The target was a potassium channel family protein from Methylococcaceae.

Target sequence: MAQYAVIGLGRFGTTLALQLVKMGHDVVGIDSDRRVIEMLSDSLTYTAIADVTDDHALRELNPIDYDAVIVAIGENMQASLICVVHLKNMGIENIWVKATTQAHHLILSRLGVSRIIHPEEEMGTRTAQALAYPMIREYMALGNRQYVVEVKVTAGLAGTALAELLECVKDDVFGILVKRREQLIPCPAAQFVIEANDTVVLAGNRTSLMKLAARFV

Starting binder sequence: GPRPRPRTKSGVPPVVSLRDDNGDIPRSADDLKDLVERKLRRRYADDPDVDISVDAERDDDGRFVLDIRVNGLRYRQVYNPDTDVQKIRQLN

Predicted complex (target, then binder):
């Protein structure tokens, strides 16, 4: 159980705050708009109306008491940046910030925050990949351009050994598990024969995973 | 079918402006209590049986602490006039 402050309760900030509460965390939701707080007051057990560009108002919220402070102000880059500067001046280390433009990102990276989040860009990229490579259903970034992905086996690839499937990306992509119906088959052997509608979980670099995914089209 | 949720007269957010018609914050806890109670009773004027109770006091740091009850739901609001920060917590 952790304690979070979510500043900016637009669509992303609200969803984030409510999901953290659903996961069993303590969350303070902060926005300057009384109407927003009114709409969320019975969904969050703690809310605050504050102008977070005002240093004194932000200090009143005791942001040092939280395990992370999330700045999800989307439409006002100036307010977002001023808020982050105030948090940095207060010694807050674990700051996550929503950015909507490259300029916003560049300034935030110079200020030094724990994480810069690009929800629209991330979802747009994910959606484009799903449209172009419909066999890739989910992925997780591991850093250094490495990913874990789920790939659904098509009828055309059924009956193929896992090692044969991975031959074109040998040493760059690894099979982690196979989901067949509701069963998880961990660490499949190289000779494991995949079936249609299996989900194969793979790990590797982006380029090699995309090369492999093209075979599923 | 599924059981209906118990009906309550609650579900009404207690958040009202703490400023009077002139835009000023009341200077005393008693005046703030009266202001908030009046605003809540106006807001729920269509429910003459609404059960509203407002208590207000000033803490040692000069903040206003309000205890607001609406039909059995309890909210605590803390307002700092020096920062214009209002904190709201549903207690039940």
């Amino acid at each position: 159980m952790a304690q979070y402050a979510v500043i900016g309760l637009g669509r992303f900030g609200t969803t984030l705050a409510l999901q953290l509460v659903k996961m069993g965390h303590d969350v303070v939701g902060i926005d300057s708009d009384r109407r927003v707080i009114e709409m969320l007051s019975d969904s969050l057990t703690y809310t605050a109306i504050a102008d977070v560009t005002d240093d004194h108002a932000l200090r009143e919220l005791n942001p040092i008491d939280y395990d992370a402070v999330i700045v999800a102000i989307g439409e006002n880059m100036q307010a977002s940046l001023i808020c982050v500067v105030h948090l940095k001046n207060m010694g807050i280390e674990n700051i996550w910030v929503k950015a909507t433009t490259q300029a916003h990102h560049l300034i935030l990276s110079r200020l030094g925050v724990s994480r810069i989040i690009h929800p629209e860009e991330e979802m747009g990229t994910r959606t484009a990949q799903a449209l172009a490579y419909p066999m890739i259903r989910e992925y997780m970034a591991l850093g250094n351009r490495q990913y874990v992905v789920e790939v659904k086996v098509t009828a055309g690839l059924a009956g193929t050994a896992l090692a044969e499937l991975l031959e074109c990306v040998k040493d760059d992509v690894f099979g982690i598990l196979v989901k067949r119906r509701e069963q998880l088959i961990p660490c499949p052997a190289a000779q494991f024969v995949i079936e249609a509608n299996d989900t194969v979980v793979l790990a590797g670099n982006r380029t090699s995973l995309m090369k492999l995914a093209a075979r599923f089209v | 079918g599924p059981r209906p949720r118990p009906r309550t007269k609650s579900g009404v957010p207690p958040v009202v402006s703490l400023r009077d018609d002139n835009g000023d914050i009341p200077r005393s806890a008693d005046d703030l209590k009266d202001l908030v109670e009046r605003k809540l009773r106006r807001r729920y004027a269509d429910d003459p049986d609404v059960d509203i109770s407002v208590d207000a006091e000033r803490d040692d740091d000069g903040r206003f602490v309000l205890d607001i009850r609406v039909n059995g739901l309890r909210y605590r609001q803390v307002y700092n006039p020096d920062t214009d920060v209002q904190k709201i917590r549903q207690l039940n």

All structures and binding outcomes described here were computed, and none was measured.

The first step, V12K, gave a better predicted binder and became the current lead. Binder position 12 lay in a loop, where neither valine nor lysine kept a lasting contact with the target, so the contacts did not explain the gain.

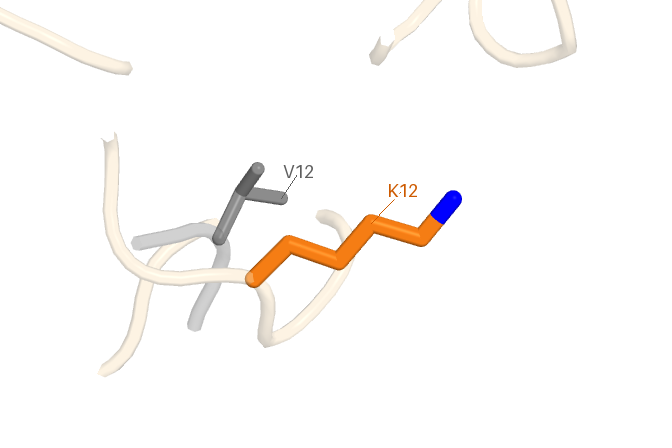
V12K, with the old side chain in gray and the new one in orange; target residues, blue in close-ups, are too distant to appear here. Here and below, any dashes link polar atoms that lie close in one sampled model; the discussion ignores those that don't recur across predictions.

Q86E also ranked better and was carried forward. In the binder's fourth strand, Gln86 had rested against target Ile49 and paired with it through a backbone hydrogen bond. Glu86 kept both contacts and added a salt bridge to target Arg34, while binder Val16 gained a backbone hydrogen bond to the same arginine. Glutamate has nearly the shape of glutamine, so it probably supplied a complementary charge without disturbing the strand pairing.

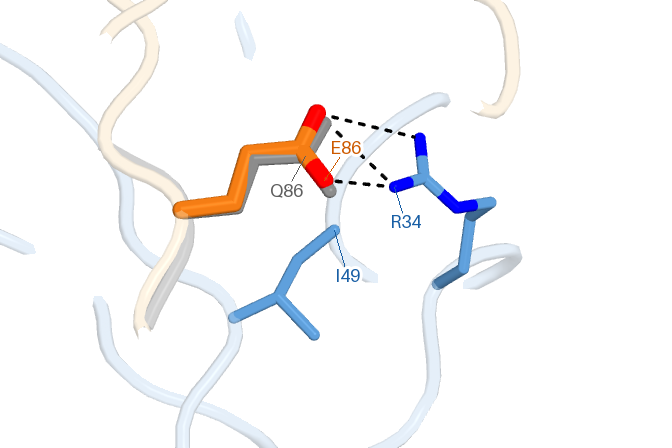
Q86E beside target Arg34 and Ile49.

With R7P, predicted binding was essentially unchanged, and the current lead stayed as it was. Arg7, in a binder loop, had formed a salt bridge with target Asp42, whereas proline made no persistent contact. That bridge apparently contributed little.

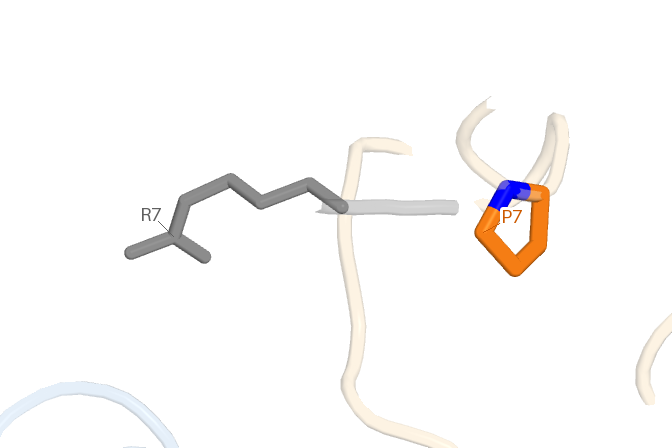
R7P, with the old binder overlaid on the new pose and no target residue near enough to draw.

E86V ranked far worse and was dropped. Binder Glu86 had bridged to target Arg34 and paired with target Ile49, but with valine the binder could not be placed reliably on the target. The lost charge was probably only part of the cause, since neutral glutamine had supported an interface here.

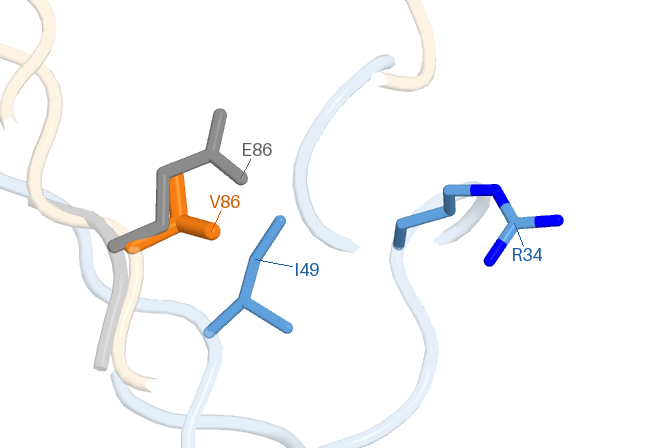
E86V with target Arg34 and Ile49.

The V85M variant was predicted to bind far more weakly than the current lead. Val85, in the binder's fourth strand, sat against target Ala50, Ala57, Glu60 and Leu61. Methionine touched the same residues, and binder Thr83 even gained a hydrogen bond to target Glu60. The contacts alone did not account for the drop, though the longer side chain may have fitted poorly between the target's strand and helix.

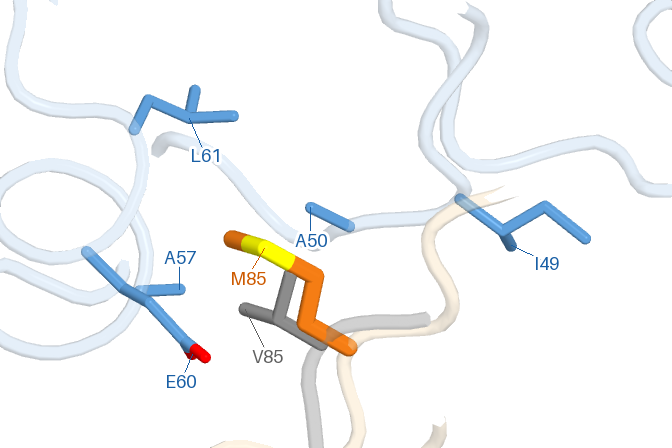
V85M among target Ile49, Ala50, Ala57, Glu60 and Leu61.

E86I made a much poorer predicted binder. Like valine, isoleucine removed the carboxylate that met target Arg34 and left no dependable model of the complex. Both residues usually suit strands, so this position seemed to need something more specific: a polar side chain without a branch next to the backbone, as in glutamine or glutamate.

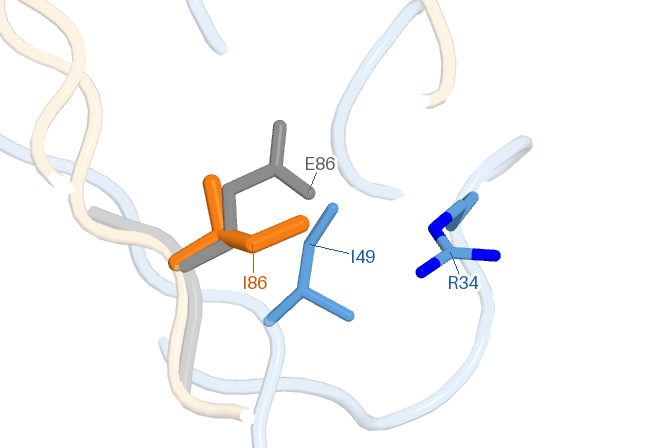
E86I next to target Arg34 and Ile49.

S17N was predicted to be harmless, but offered no gain and was not kept. Serine and asparagine in this binder loop both lay against target Arg34, suggesting that either small polar residue could serve.

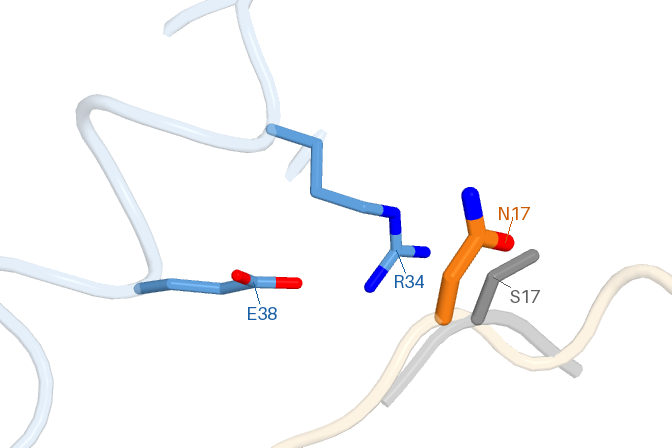
S17N with target Arg34 and Glu38.

Predicted binding was greatly reduced by I88R. Ile88, in the binder's fourth strand, made a backbone hydrogen bond with target Thr47. Arginine preserved it but brought a positive charge close to target Arg34. Elsewhere, binder Gln90 gained backbone pairing with target Thr45, and binder Tyr75 lost its contact with target Ser41. Repulsion between the arginines was a likely contributor to the loss.

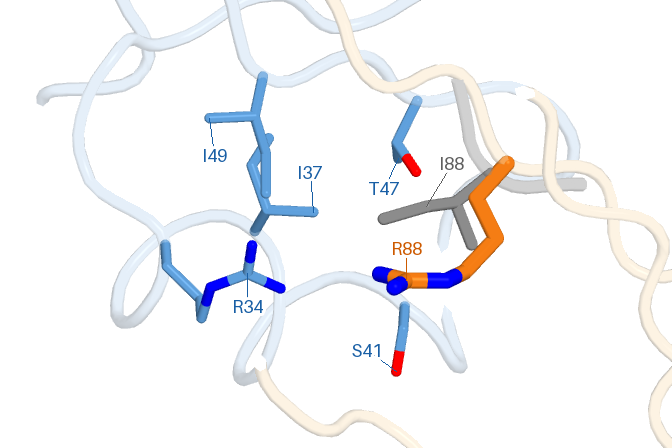
I88R with target Arg34, Ile37, Ser41, Thr47 and Ile49.

The R89P step ranked far worse. Arg89, in the same binder strand, had leaned on target Tyr46, and the proline variant had no trustworthy bound arrangement. Proline lacks a backbone amide hydrogen and restricts the chain's geometry, so it plausibly distorted the strand that paired with the target.

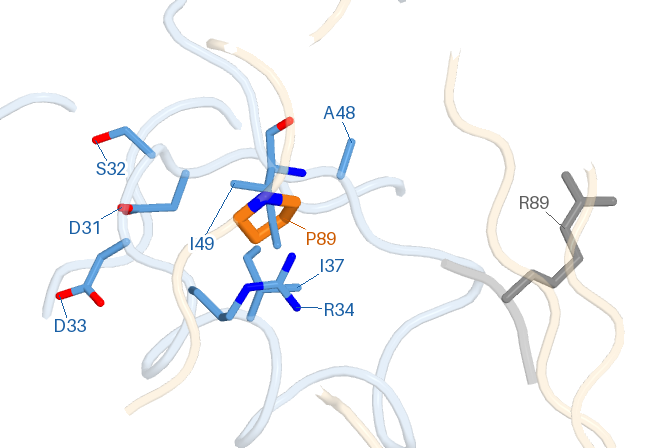
R89P overlaid on the earlier design's pose, with target residues including Arg34, Ile37, Ala48 and Ile49.

I88H gave a poorer predicted binder. Histidine retained the backbone pairing with target Thr47, added another hydrogen bond to that residue and touched target Ile49. Binder Tyr75 also gained hydrogen bonds to target Ser41. These additions did not explain the decline; one possibility is that isoleucine, which strongly favors strands, held the backbone in a better shape.

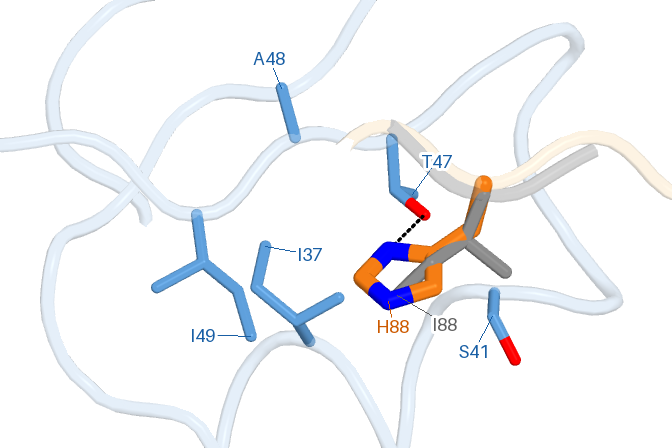
I88H near target Ile37, Ser41, Thr47, Ala48 and Ile49.

Y75K was predicted to be very harmful. Tyr75, in the binder's third strand, had rested on target Ser41, and with lysine the binder's position on the target became uncertain. A flexible, charged chain was probably a poor substitute for the broad aromatic ring, either at the interface or within the binder's own fold.

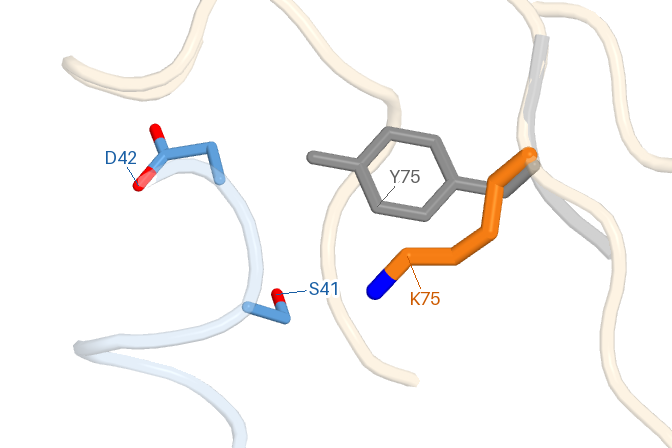
Y75K superimposed on the earlier design's pose, beside target Ser41 and Asp42.

V85I ranked far below the current lead. Binder Val85 had nestled among target Ala50, Ala57, Glu60 and Leu61, yet a side chain just one carbon larger yielded no convincing complex. Together with the methionine result, this suggested a snug site with little room beyond valine.

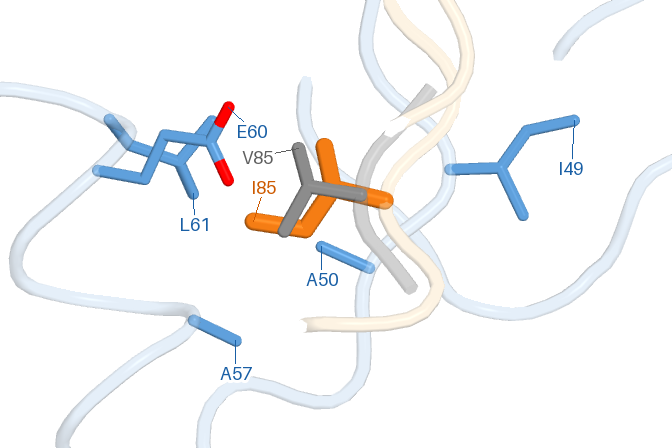
V85I with target Ile49, Ala50, Ala57, Glu60 and Leu61.

With I88M, the binder was predicted to bind more weakly. Methionine kept the backbone bond to target Thr47 and reached target Ile37 and Ile49, while binder Arg89 gained a hydrogen bond to target Tyr46. Again, extra contacts brought no benefit. Arginine, histidine and methionine all lack isoleucine's branch next to the backbone, which may have been the feature that mattered.

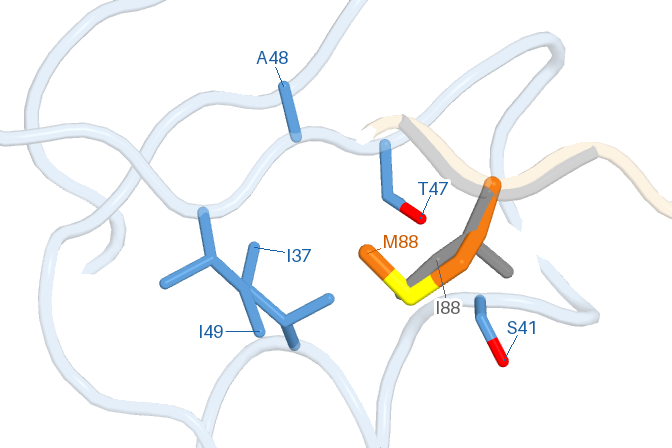
I88M alongside target Ile37, Ser41, Thr47, Ala48 and Ile49.

R89I improved predicted binding and joined V12K/Q86E in the current lead. Isoleucine lay against target Tyr46, as arginine had. Around it, binder Lys87 gained contact with the same tyrosine, binder Gln90 paired its backbone with target Thr45, and binder Tyr75 formed a hydrogen bond to target Asp42, although binder Val15 lost touch with target Glu38. Replacing the long, positive side chain may have let the end of the strand settle further along the target.

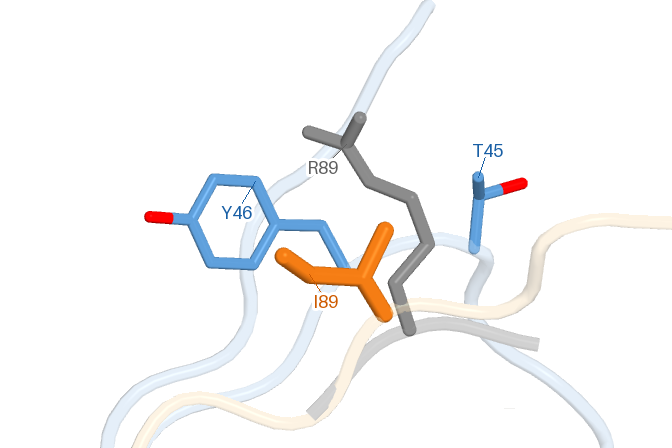
R89I beside target Thr45 and Tyr46.

R7K ranked about level with the new lead and was not adopted. By this step, Arg7 in the binder's loop had no stable contact with the target, and lysine made none either, consistent with a peripheral position.

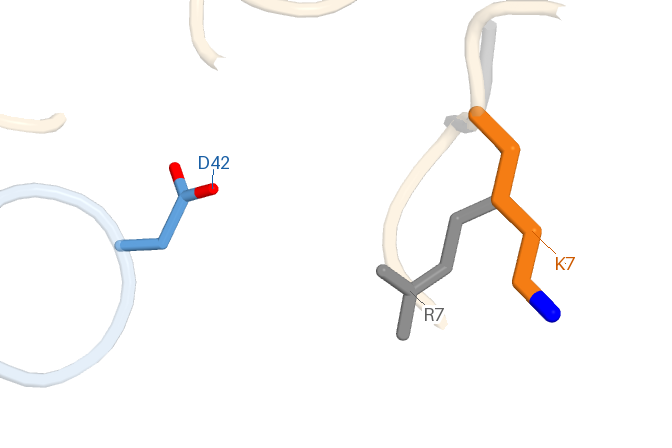
R7K with target Asp42.

I89E left predicted binding about the same, so Ile89 stayed. Glutamate still lay against target Tyr46; binder Gln90 picked up a contact with target Asp42, while binder Lys87 lost its contact with the tyrosine. Since an acidic residue did as well as a hydrophobic one, the earlier gain here probably owed more to removing arginine than to adding a nonpolar surface.

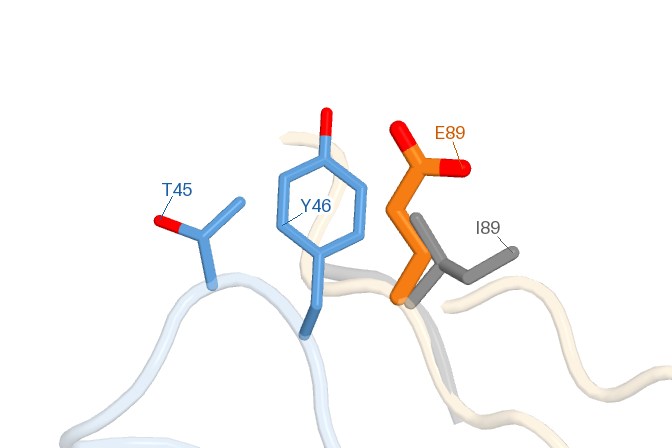
I89E next to target Thr45 and Tyr46.

R63N produced a far poorer predicted binder. Arg63, in the binder's second strand, had formed a salt bridge with target Glu60, which the shorter, neutral asparagine only grazed. The binder shifted: its Tyr75 lost the hydrogen bond to target Asp42, and its Gln90 came away from target Thr45. New contacts from binder Lys9 and Lys12 to target Asp42, and from Lys12 to the backbone of target Met39, did not compensate. The salt bridge appeared to help orient the whole binder.

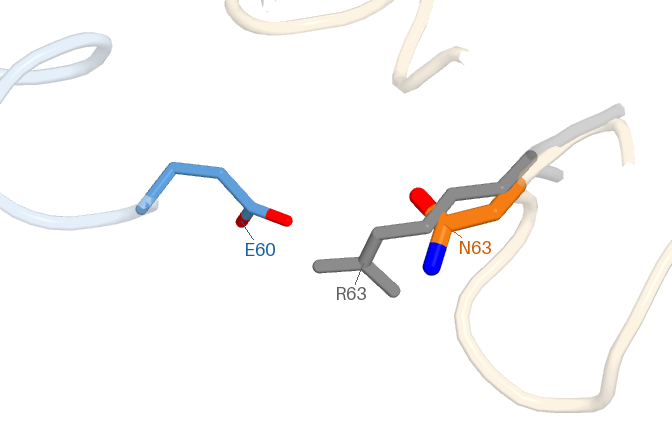
R63N with target Glu60.

The best design overall was V12K/Q86E/R89I, which ranked far better than the starting binder and had a confidently predicted interface.

Its sequence: GPRPRPRTKSGKPPVVSLRDDNGDIPRSADDLKDLVERKLRRRYADDPDVDISVDAERDDDGRFVLDIRVNGLRYRQVYNPDTDVEKIIQLN

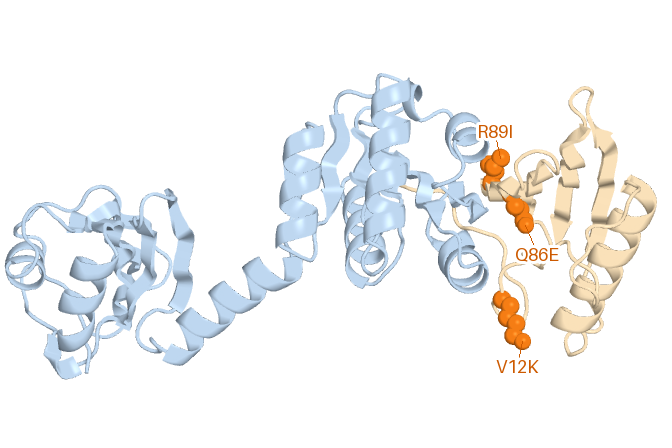
The whole final complex, with the target in pale blue, the binder in pale orange and the side chains changed by V12K/Q86E/R89I as orange spheres.

The predictions favored a binder strand running along the target's own, with binder positions 86, 88 and 90 making backbone hydrogen bonds to target Ile49, Thr47 and Thr45. On that binder strand, they preferred a small hydrophobic valine at 85 against target Ala50 and Ala57, glutamate at 86 to meet target Arg34, isoleucine at 88, and either isoleucine or glutamate at 89 against target Tyr46. Outside it, they favored the binder's long, positive Arg63 opposite target Glu60 and its aromatic Tyr75 near target Ser41 and Asp42. Lysine was preferred to valine at binder position 12 for no evident reason, while loop positions 7 and 17 tolerated the changes tried.

The predictions argued against enlarging binder Val85, placing a branched hydrophobic residue at 86, putting proline at 89, or giving up the charge at 63 or the ring at 75. They also disfavored every replacement tried for binder Ile88, even those that added contacts, and most strongly the one that set a positive charge beside target Arg34.